# Minibinder design against an Arthrobacter antitoxin domain

An exposed isoleucine sits on a helix of the target, an Antitoxin Xre/MbcA/ParS-like toxin-binding domain-containing protein from Arthrobacter. The site around it mixes nonpolar helix surfaces with charged loops, and a 71-residue minibinder meets it mainly through strands 2 and 3 and helix 2. All structures and binding effects described here are computed rather than measured.

Target sequence: MKHEPAIPGIHEVVRELTDDLGPTMVSALAGDRVRLTADDWVMEDGPEPDEDEAERLRFAYDQWQLLAAQGADRARAWFIGDNPRLGDESPVMAIHDGRFDDVRNAANAFLKEGTRSDRR

Starting binder: MIIVKEIKNLEDAREALKNPKGRLIYKVVLKGKVWEYIIENPKGLLKAFEKILLPFVLQGLIKVYIEEIIN

Predicted complex (target, then binder):
Amino acid sequence: MKHEPAIPGIHEVVRELTDDLGPTMVSALAGDRVRLTADDWVMEDGPEPDEDEAERLRFAYDQWQLLAAQGADRARAWFIGDNPRLGDESPVMAIHDGRFDDVRNAANAFLKEGTRSDRR
Amino acid sequence: MIIVKEIKNLEDAREALKNPKGRLIYKVVLKGKVWEYIIENPKGLLKAFEKILLPFVLQGLIKVYIEEIIN
Repeated sequence: MKHEPAIPGIHEVVRELTDDLGPTMVSALAGDRVRLTADDWVMEDGPEPDEDEAERLRFAYDQWQLLAAQGADRARAWFIGDNPRLGDESPVMAIHDGRFDDVRNAANAFLKEGTRSDRR
Repeated sequence: MIIVKEIKNLEDAREALKNPKGRLIYKVVLKGKVWEYIIENPKGLLKAFEKILLPFVLQGLIKVYIEEIIN
């Protein structure tokens, strides 16, 4: 029995992301800004994202897991907020555009800021 | 003091973010659930609203509020 977390299936990825980021952000980052596609994908017996959508969703899931340690409210705000490291684009839209390396670098920078500023 | 404004279009968002006097929180409401997004940069939030949230608001799929907390 392996003790490390298994890689979740795509329906589970979408459910966890939707619970944490909301269906509008999940639908947008996967490529659809006019439909709540995330609502379709959370159903185990529902449709699956295509390969490009799944890539974006899995990437976003990885970033969420990394950033949520800084607090869910702050991580959620980071995904929607304008980011100077992304050319003043939000991480949600940068993921939509396939800018994964840029987003990863911005997320690492956010983690460094979290250790500096949250002394409440 | 808490001021709450429903945001139905881009002009509503511009007005709510124009001259903030306190801490701002975005609230997105769908089917009785609420997601909150802390606003640290009002300019960035306006862009995010336009690109991400506005299409869903215009279709009536979500409601968006900006909440300002003063003191």

Each candidate changes the template, meaning the best binder so far, and is compared with it.

## 1. W to K at position 35

Changing W to K at position 35 gives a large predicted loss. The strand 3 tryptophan lies against target G22 and P23 and hydrogen-bonds to the backbone of T18 and D19. The lysine variant cannot be placed reliably, suggesting that the broad ring is an anchor.

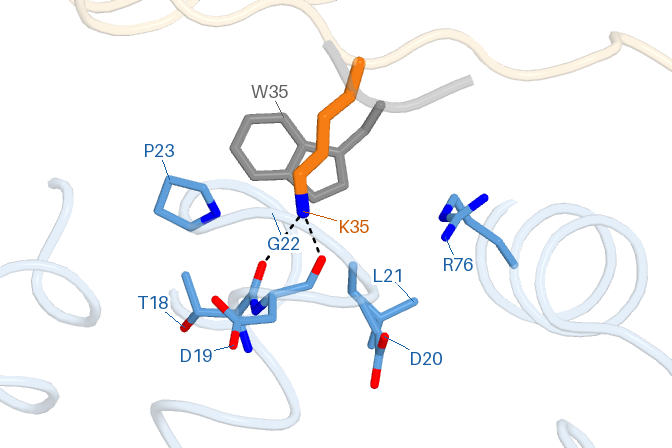
W (gray) to K (orange) at position 35, with target residues including T18, D19, G22 and P23 in blue. These views use one predicted model apiece and draw its polar contacts as dashes; the text counts only contacts that most of the models share.

## 2. L to F at position 30, Q to M at position 59

Together, L to F at position 30 and Q to M at position 59 score level with the template. On strand 2, phenylalanine keeps leucine's contacts with target P23 and L36 and also reaches D39. On helix 2, methionine still touches target V34 but loses glutamine's hydrogen bond to its backbone.

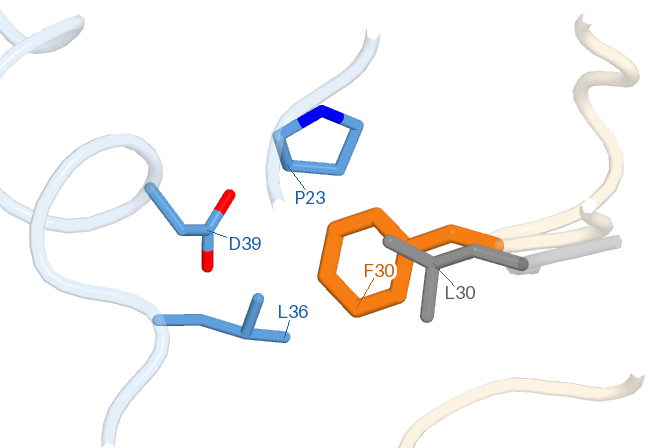
L to F at position 30, with target P23, L36 and D39.

## 3. Q to M at position 59

Alone, Q to M at position 59 leaves the prediction essentially unchanged. Methionine only grazes target V34, so glutamine's hydrogen bond appears dispensable.

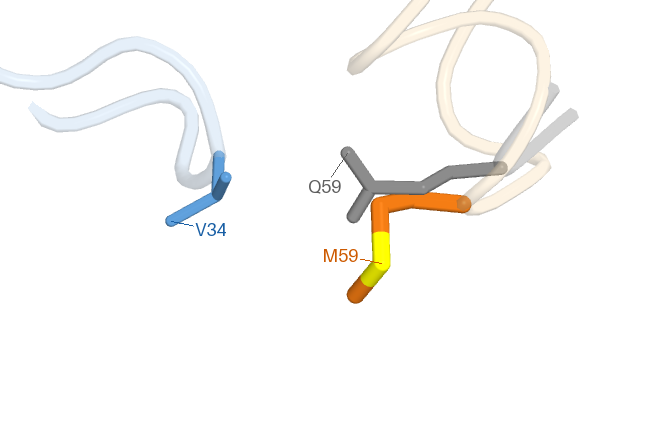
Q to M at position 59, with target V34.

## 4. F to M at position 56

F to M at position 56 is expected to make little difference. The helix 2 ring rests on target T24 and the loop from R33 to L36. Methionine retains T24, R33 and L36, which seems sufficient.

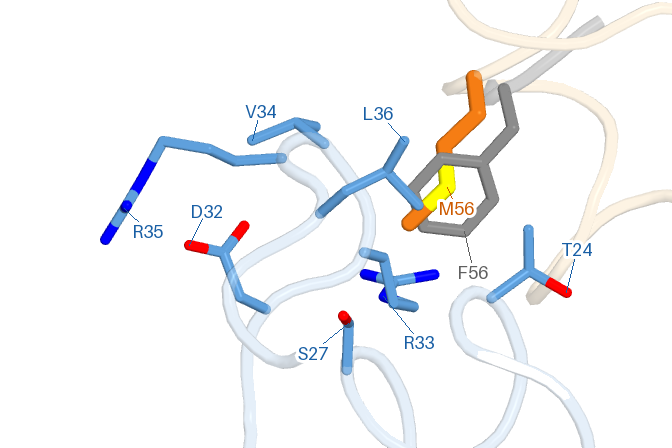
F to M at position 56, with target T24 and R33 to L36.

## 5. I to S at position 52

I to S at position 52 scores far below the template. From helix 2, isoleucine fills a nonpolar patch formed by target M25, A28, V92 and M93. Small, polar serine probably leaves it uncovered, and no dependable binding arrangement emerges.

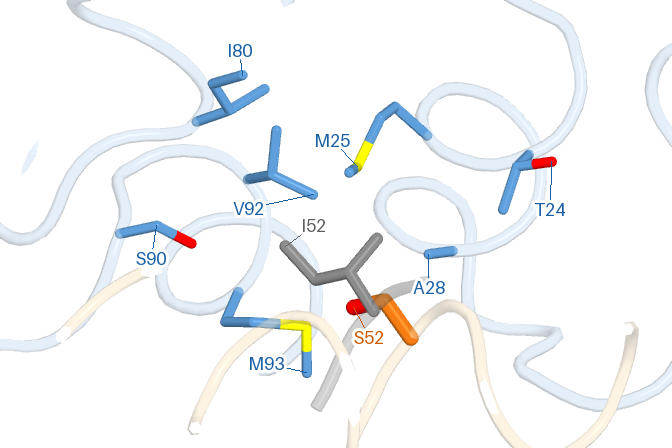
I to S at position 52, with target M25, A28, V92 and M93.

## 6. P to L at position 55

P to L at position 55 is expected to hurt. The proline only brushes target R33, yet the leucine variant's placement is uncertain. Contacts do not explain this, though proline may help shape helix 2.

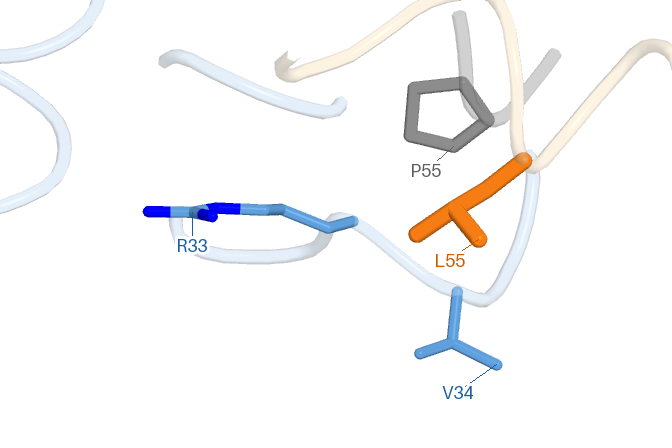
P to L at position 55, with target R33 and V34.

## 7. A to Y at position 48

A to Y at position 48 brings a large predicted gain and enters the template. Alanine on helix 2 hardly reaches target I80, whereas tyrosine lies against both I80 and V92. Binder K47 also gains a salt bridge to target E89. Filling this nonpolar space apparently outweighs the contacts lost nearby, from binder Y37 to target M25 and I80 and from binder I52 to target M25.

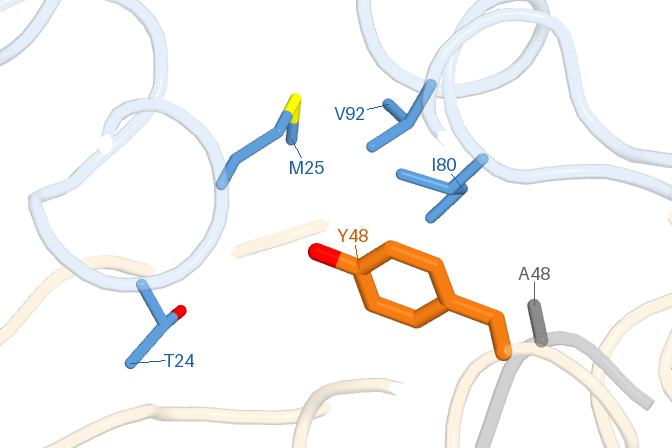
A to Y at position 48, with target M25, I80 and V92.

## 8. Y to F at position 48, F to Q at position 56

With Y to F at position 48 and F to Q at position 56, the candidate comes out behind in the prediction. Binder F48 keeps target I80 but trades V92 for M25. Binder Q56 hydrogen-bonds to target T24 and the R35 backbone while covering less of that loop. Either change could be responsible.

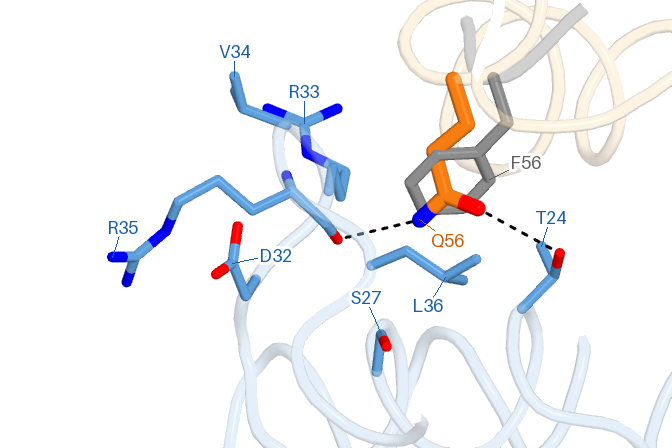
F to Q at position 56, with target T24 and R33 to L36.

## 9. F to H at position 56

F to H at position 56 scores about even with the template. Histidine stays against target T24 and L36 and hydrogen-bonds to the backbone of V34 and R35. These bonds may offset its reduced packing along the loop.

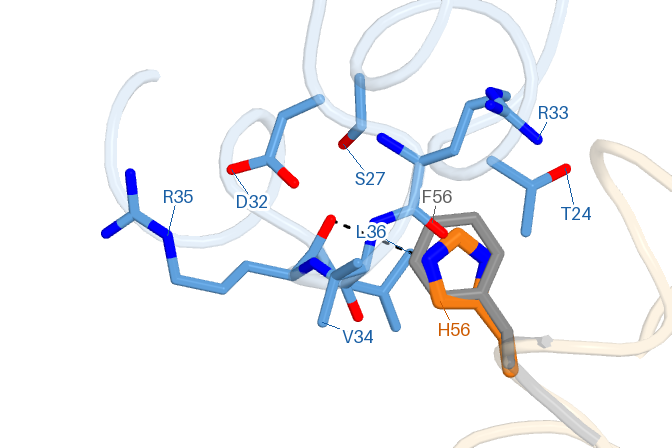
F to H at position 56, with target T24, V34, R35 and L36.

## 10. Y to H at position 37

Y to H at position 37 is predicted to destabilize the complex. The strand 3 tyrosine touches target L21 and R76 and hydrogen-bonds to the L21 backbone. Histidine keeps only the packing against L21, probably because it is shorter.

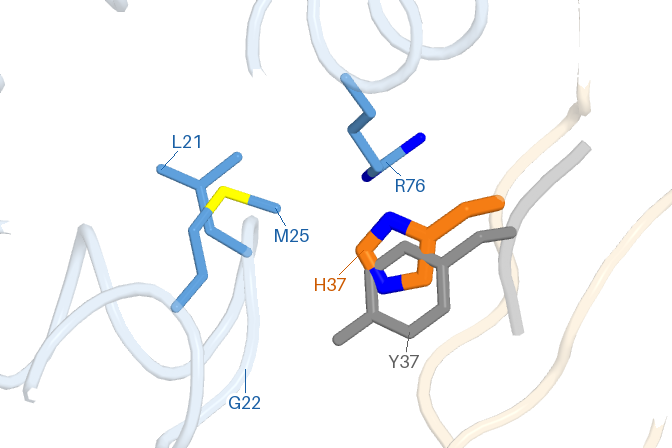
Y to H at position 37, with target L21, M25 and R76.

## 11. G to P at position 44, F to W at position 56

Combining G to P at position 44 with F to W at position 56 produces a large predicted loss. On helix 2, proline touches target G81 and D82 but, lacking an amide hydrogen, loses glycine's backbone bond to D82. Tryptophan reaches target S27 and bonds to the V34 backbone, while binder W35 loses its bond to target T18. Either added rigidity or added bulk might shift the binder.

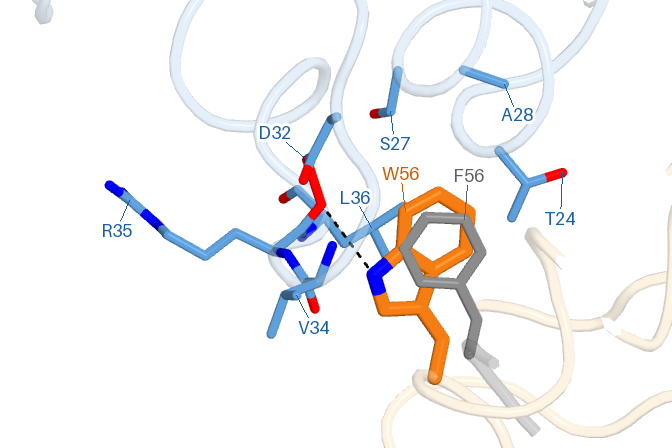
F to W at position 56, with target T24, S27 and V34 to L36.

## 12. L to H at position 30

L to H at position 30 scores above the template and is carried forward. Histidine preserves the packing against target P23 and L36, and both touches and hydrogen-bonds to D39. Phenylalanine also reaches D39 in candidate 2 without evident benefit, so the hydrogen bond is the likely advantage.

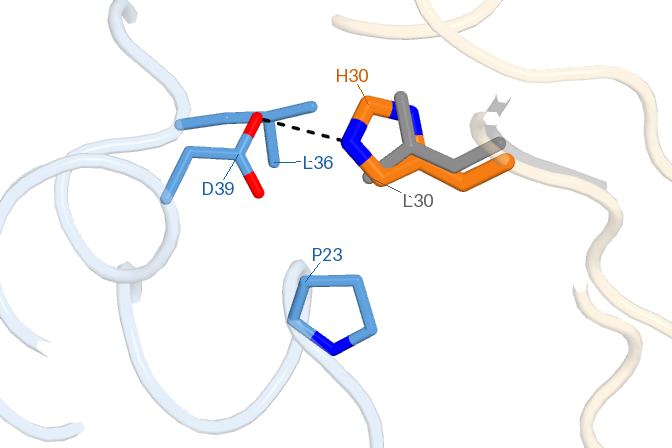
L to H at position 30, with target P23, L36 and D39.

## 13. K to F at position 31, F to Y at position 56

K to F at position 31 plus F to Y at position 56 is expected to hurt. The loop lysine's salt bridge to target D39 disappears, while tyrosine keeps phenylalanine's contacts and adds a bond to the target R35 backbone. The missing charge pair is a plausible cause, but neither change is tested alone.

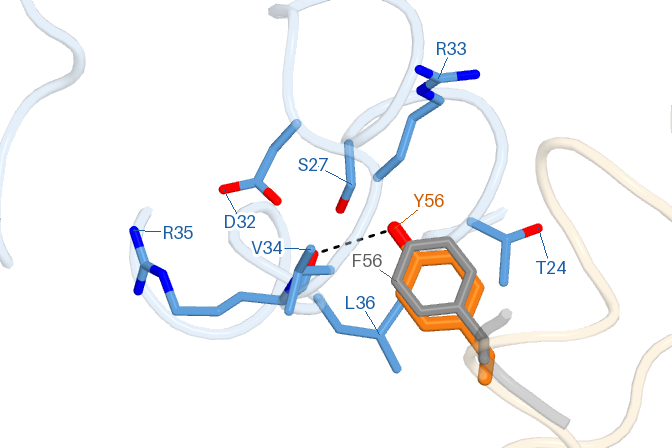
F to Y at position 56, with target T24 and R33 to L36.

## 14. K to S at position 51, L to D at position 61

Pairing K to S at position 51 with L to D at position 61 scores below the template. Serine on helix 2 gives up lysine's salt bridge to target E89 and its contact with M93. Aspartate, in a binder loop, puts a charge against nonpolar target L36. Both could contribute.

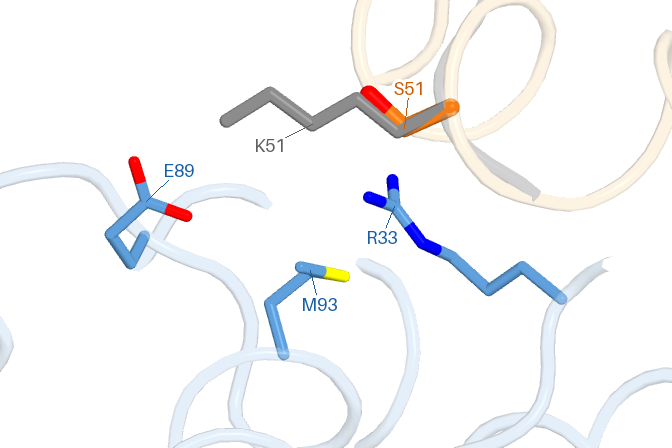
K to S at position 51, with target R33, E89 and M93.

## 15. I to E at position 38

I to E at position 38 is roughly neutral in the prediction. The strand 3 isoleucine touches target D73, and glutamate brings a like charge close to it. Binder K47 meanwhile switches its salt bridge from target E89 to D82. The contacts do not show why the repulsion is tolerated.

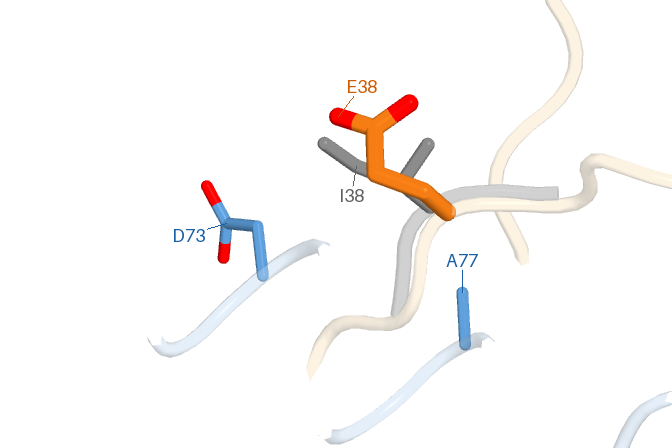
I to E at position 38, with target D73 and A77.

## 16. K to Q at position 43

The prediction hardly moves for K to Q at position 43. Both side chains merely skim target D82 from helix 2, so the charge probably matters little.

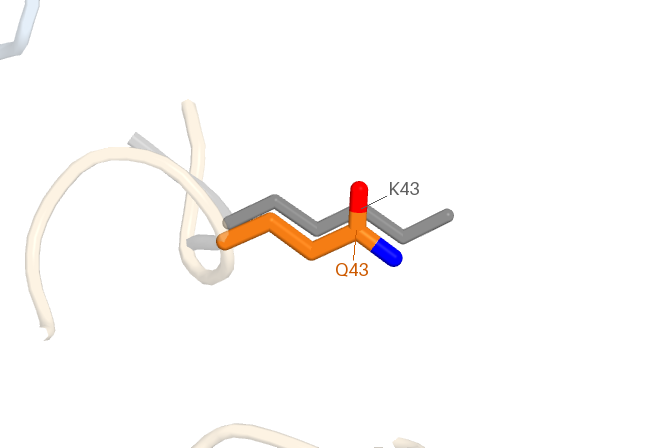
K to Q at position 43, with no target residue close enough to be drawn.

## 17. Y to L at position 26, F to H at position 56

Y to L at position 26 with F to H at position 56 comes out ahead in the prediction, and both changes join the template. On strand 2, leucine largely gives up tyrosine's contact with target I80, which binder Y37 now touches again. Histidine leaves target R33 but bonds to the V34 backbone. That change alone is neutral on an earlier template, so the gain may come from position 26 or from the combination.

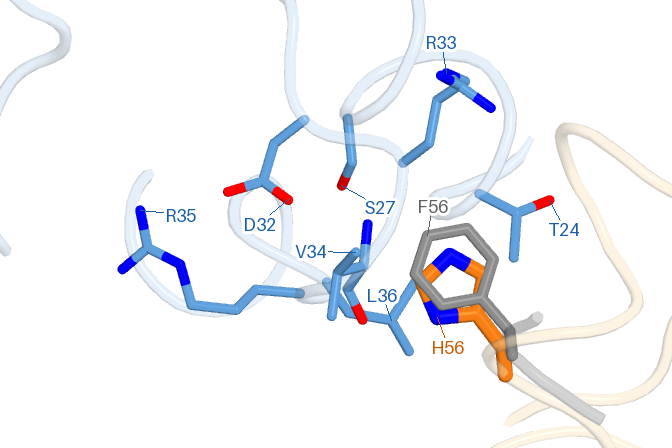
F to H at position 56, with target T24 and R33 to L36.

## 18. Y to E at position 37

Y to E at position 37 is predicted to destabilize the complex greatly. Glutamate forms a salt bridge with target R76 but loses the L21 backbone bond and the packing against L21 and M25. As with histidine, tyrosine's long ring and hydroxyl seem hard to replace.

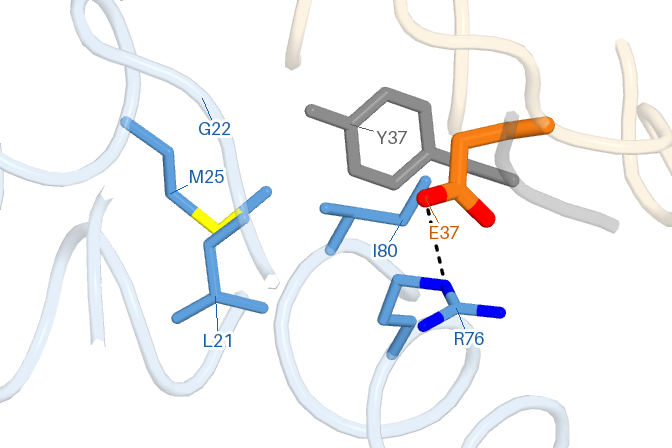
Y to E at position 37, with target L21, M25, R76 and I80.

## 19. I to M at position 52

I to M at position 52 comes out far behind in the prediction. Methionine keeps target A28, R33 and M93 and adds V92, but binder Y37, L45 and H56 lose contact with target L21, I80 and R35, respectively. Alongside the serine result, this suggests that isoleucine's compact, branched shape matters as well as its nonpolar character.

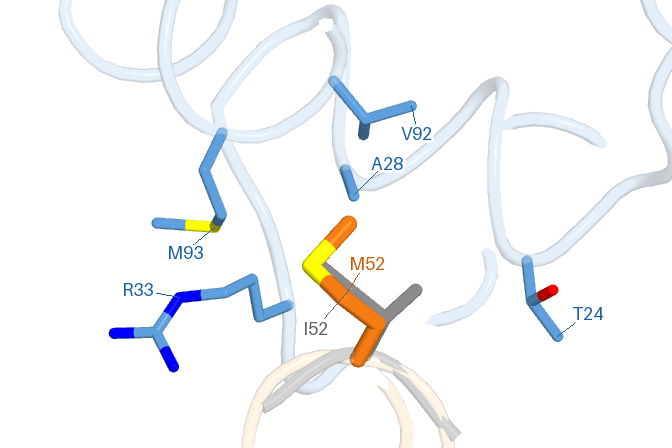
I to M at position 52, with target A28, R33, V92 and M93.

## What the target favors

Candidate 17 is the best design overall and scores far above the start. It carries Y to L at position 26, L to H at position 30, A to Y at position 48 and F to H at position 56.

Final binder: MIIVKEIKNLEDAREALKNPKGRLILKVVHKGKVWEYIIENPKGLLKYFEKILLPHVLQGLIKVYIEEIIN

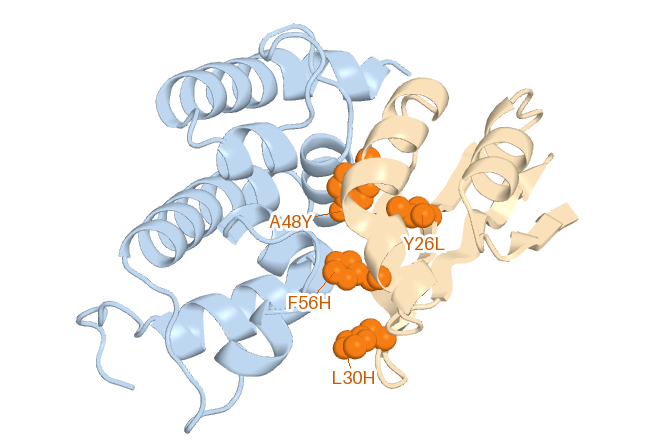
The final complex, with the target in pale blue, the binder in pale orange and side chains that differ from the start as orange spheres.

The predictions favor an interface carried by binder W35, Y37, Y48 and I52. Positions 35 and 37 call for large rings that also hydrogen-bond to the target backbone between T18 and L21. Position 48 suits a tyrosine covering target I80 and V92, and position 52 a branched nonpolar side chain against target A28 and M93.

Around this core, they favor a hydrogen-bonding ring at position 30 facing target D39. Paired changes give weaker support for keeping binder K31, G44, K51 and L61. Position 56 accepts phenylalanine, methionine or histidine, and positions 38, 43 and 59 tolerate the changes tried. The predictions argue against replacing binder W35 or Y37 with charged residues, shortening Y37, making I52 smaller or longer, and exchanging P55 for leucine.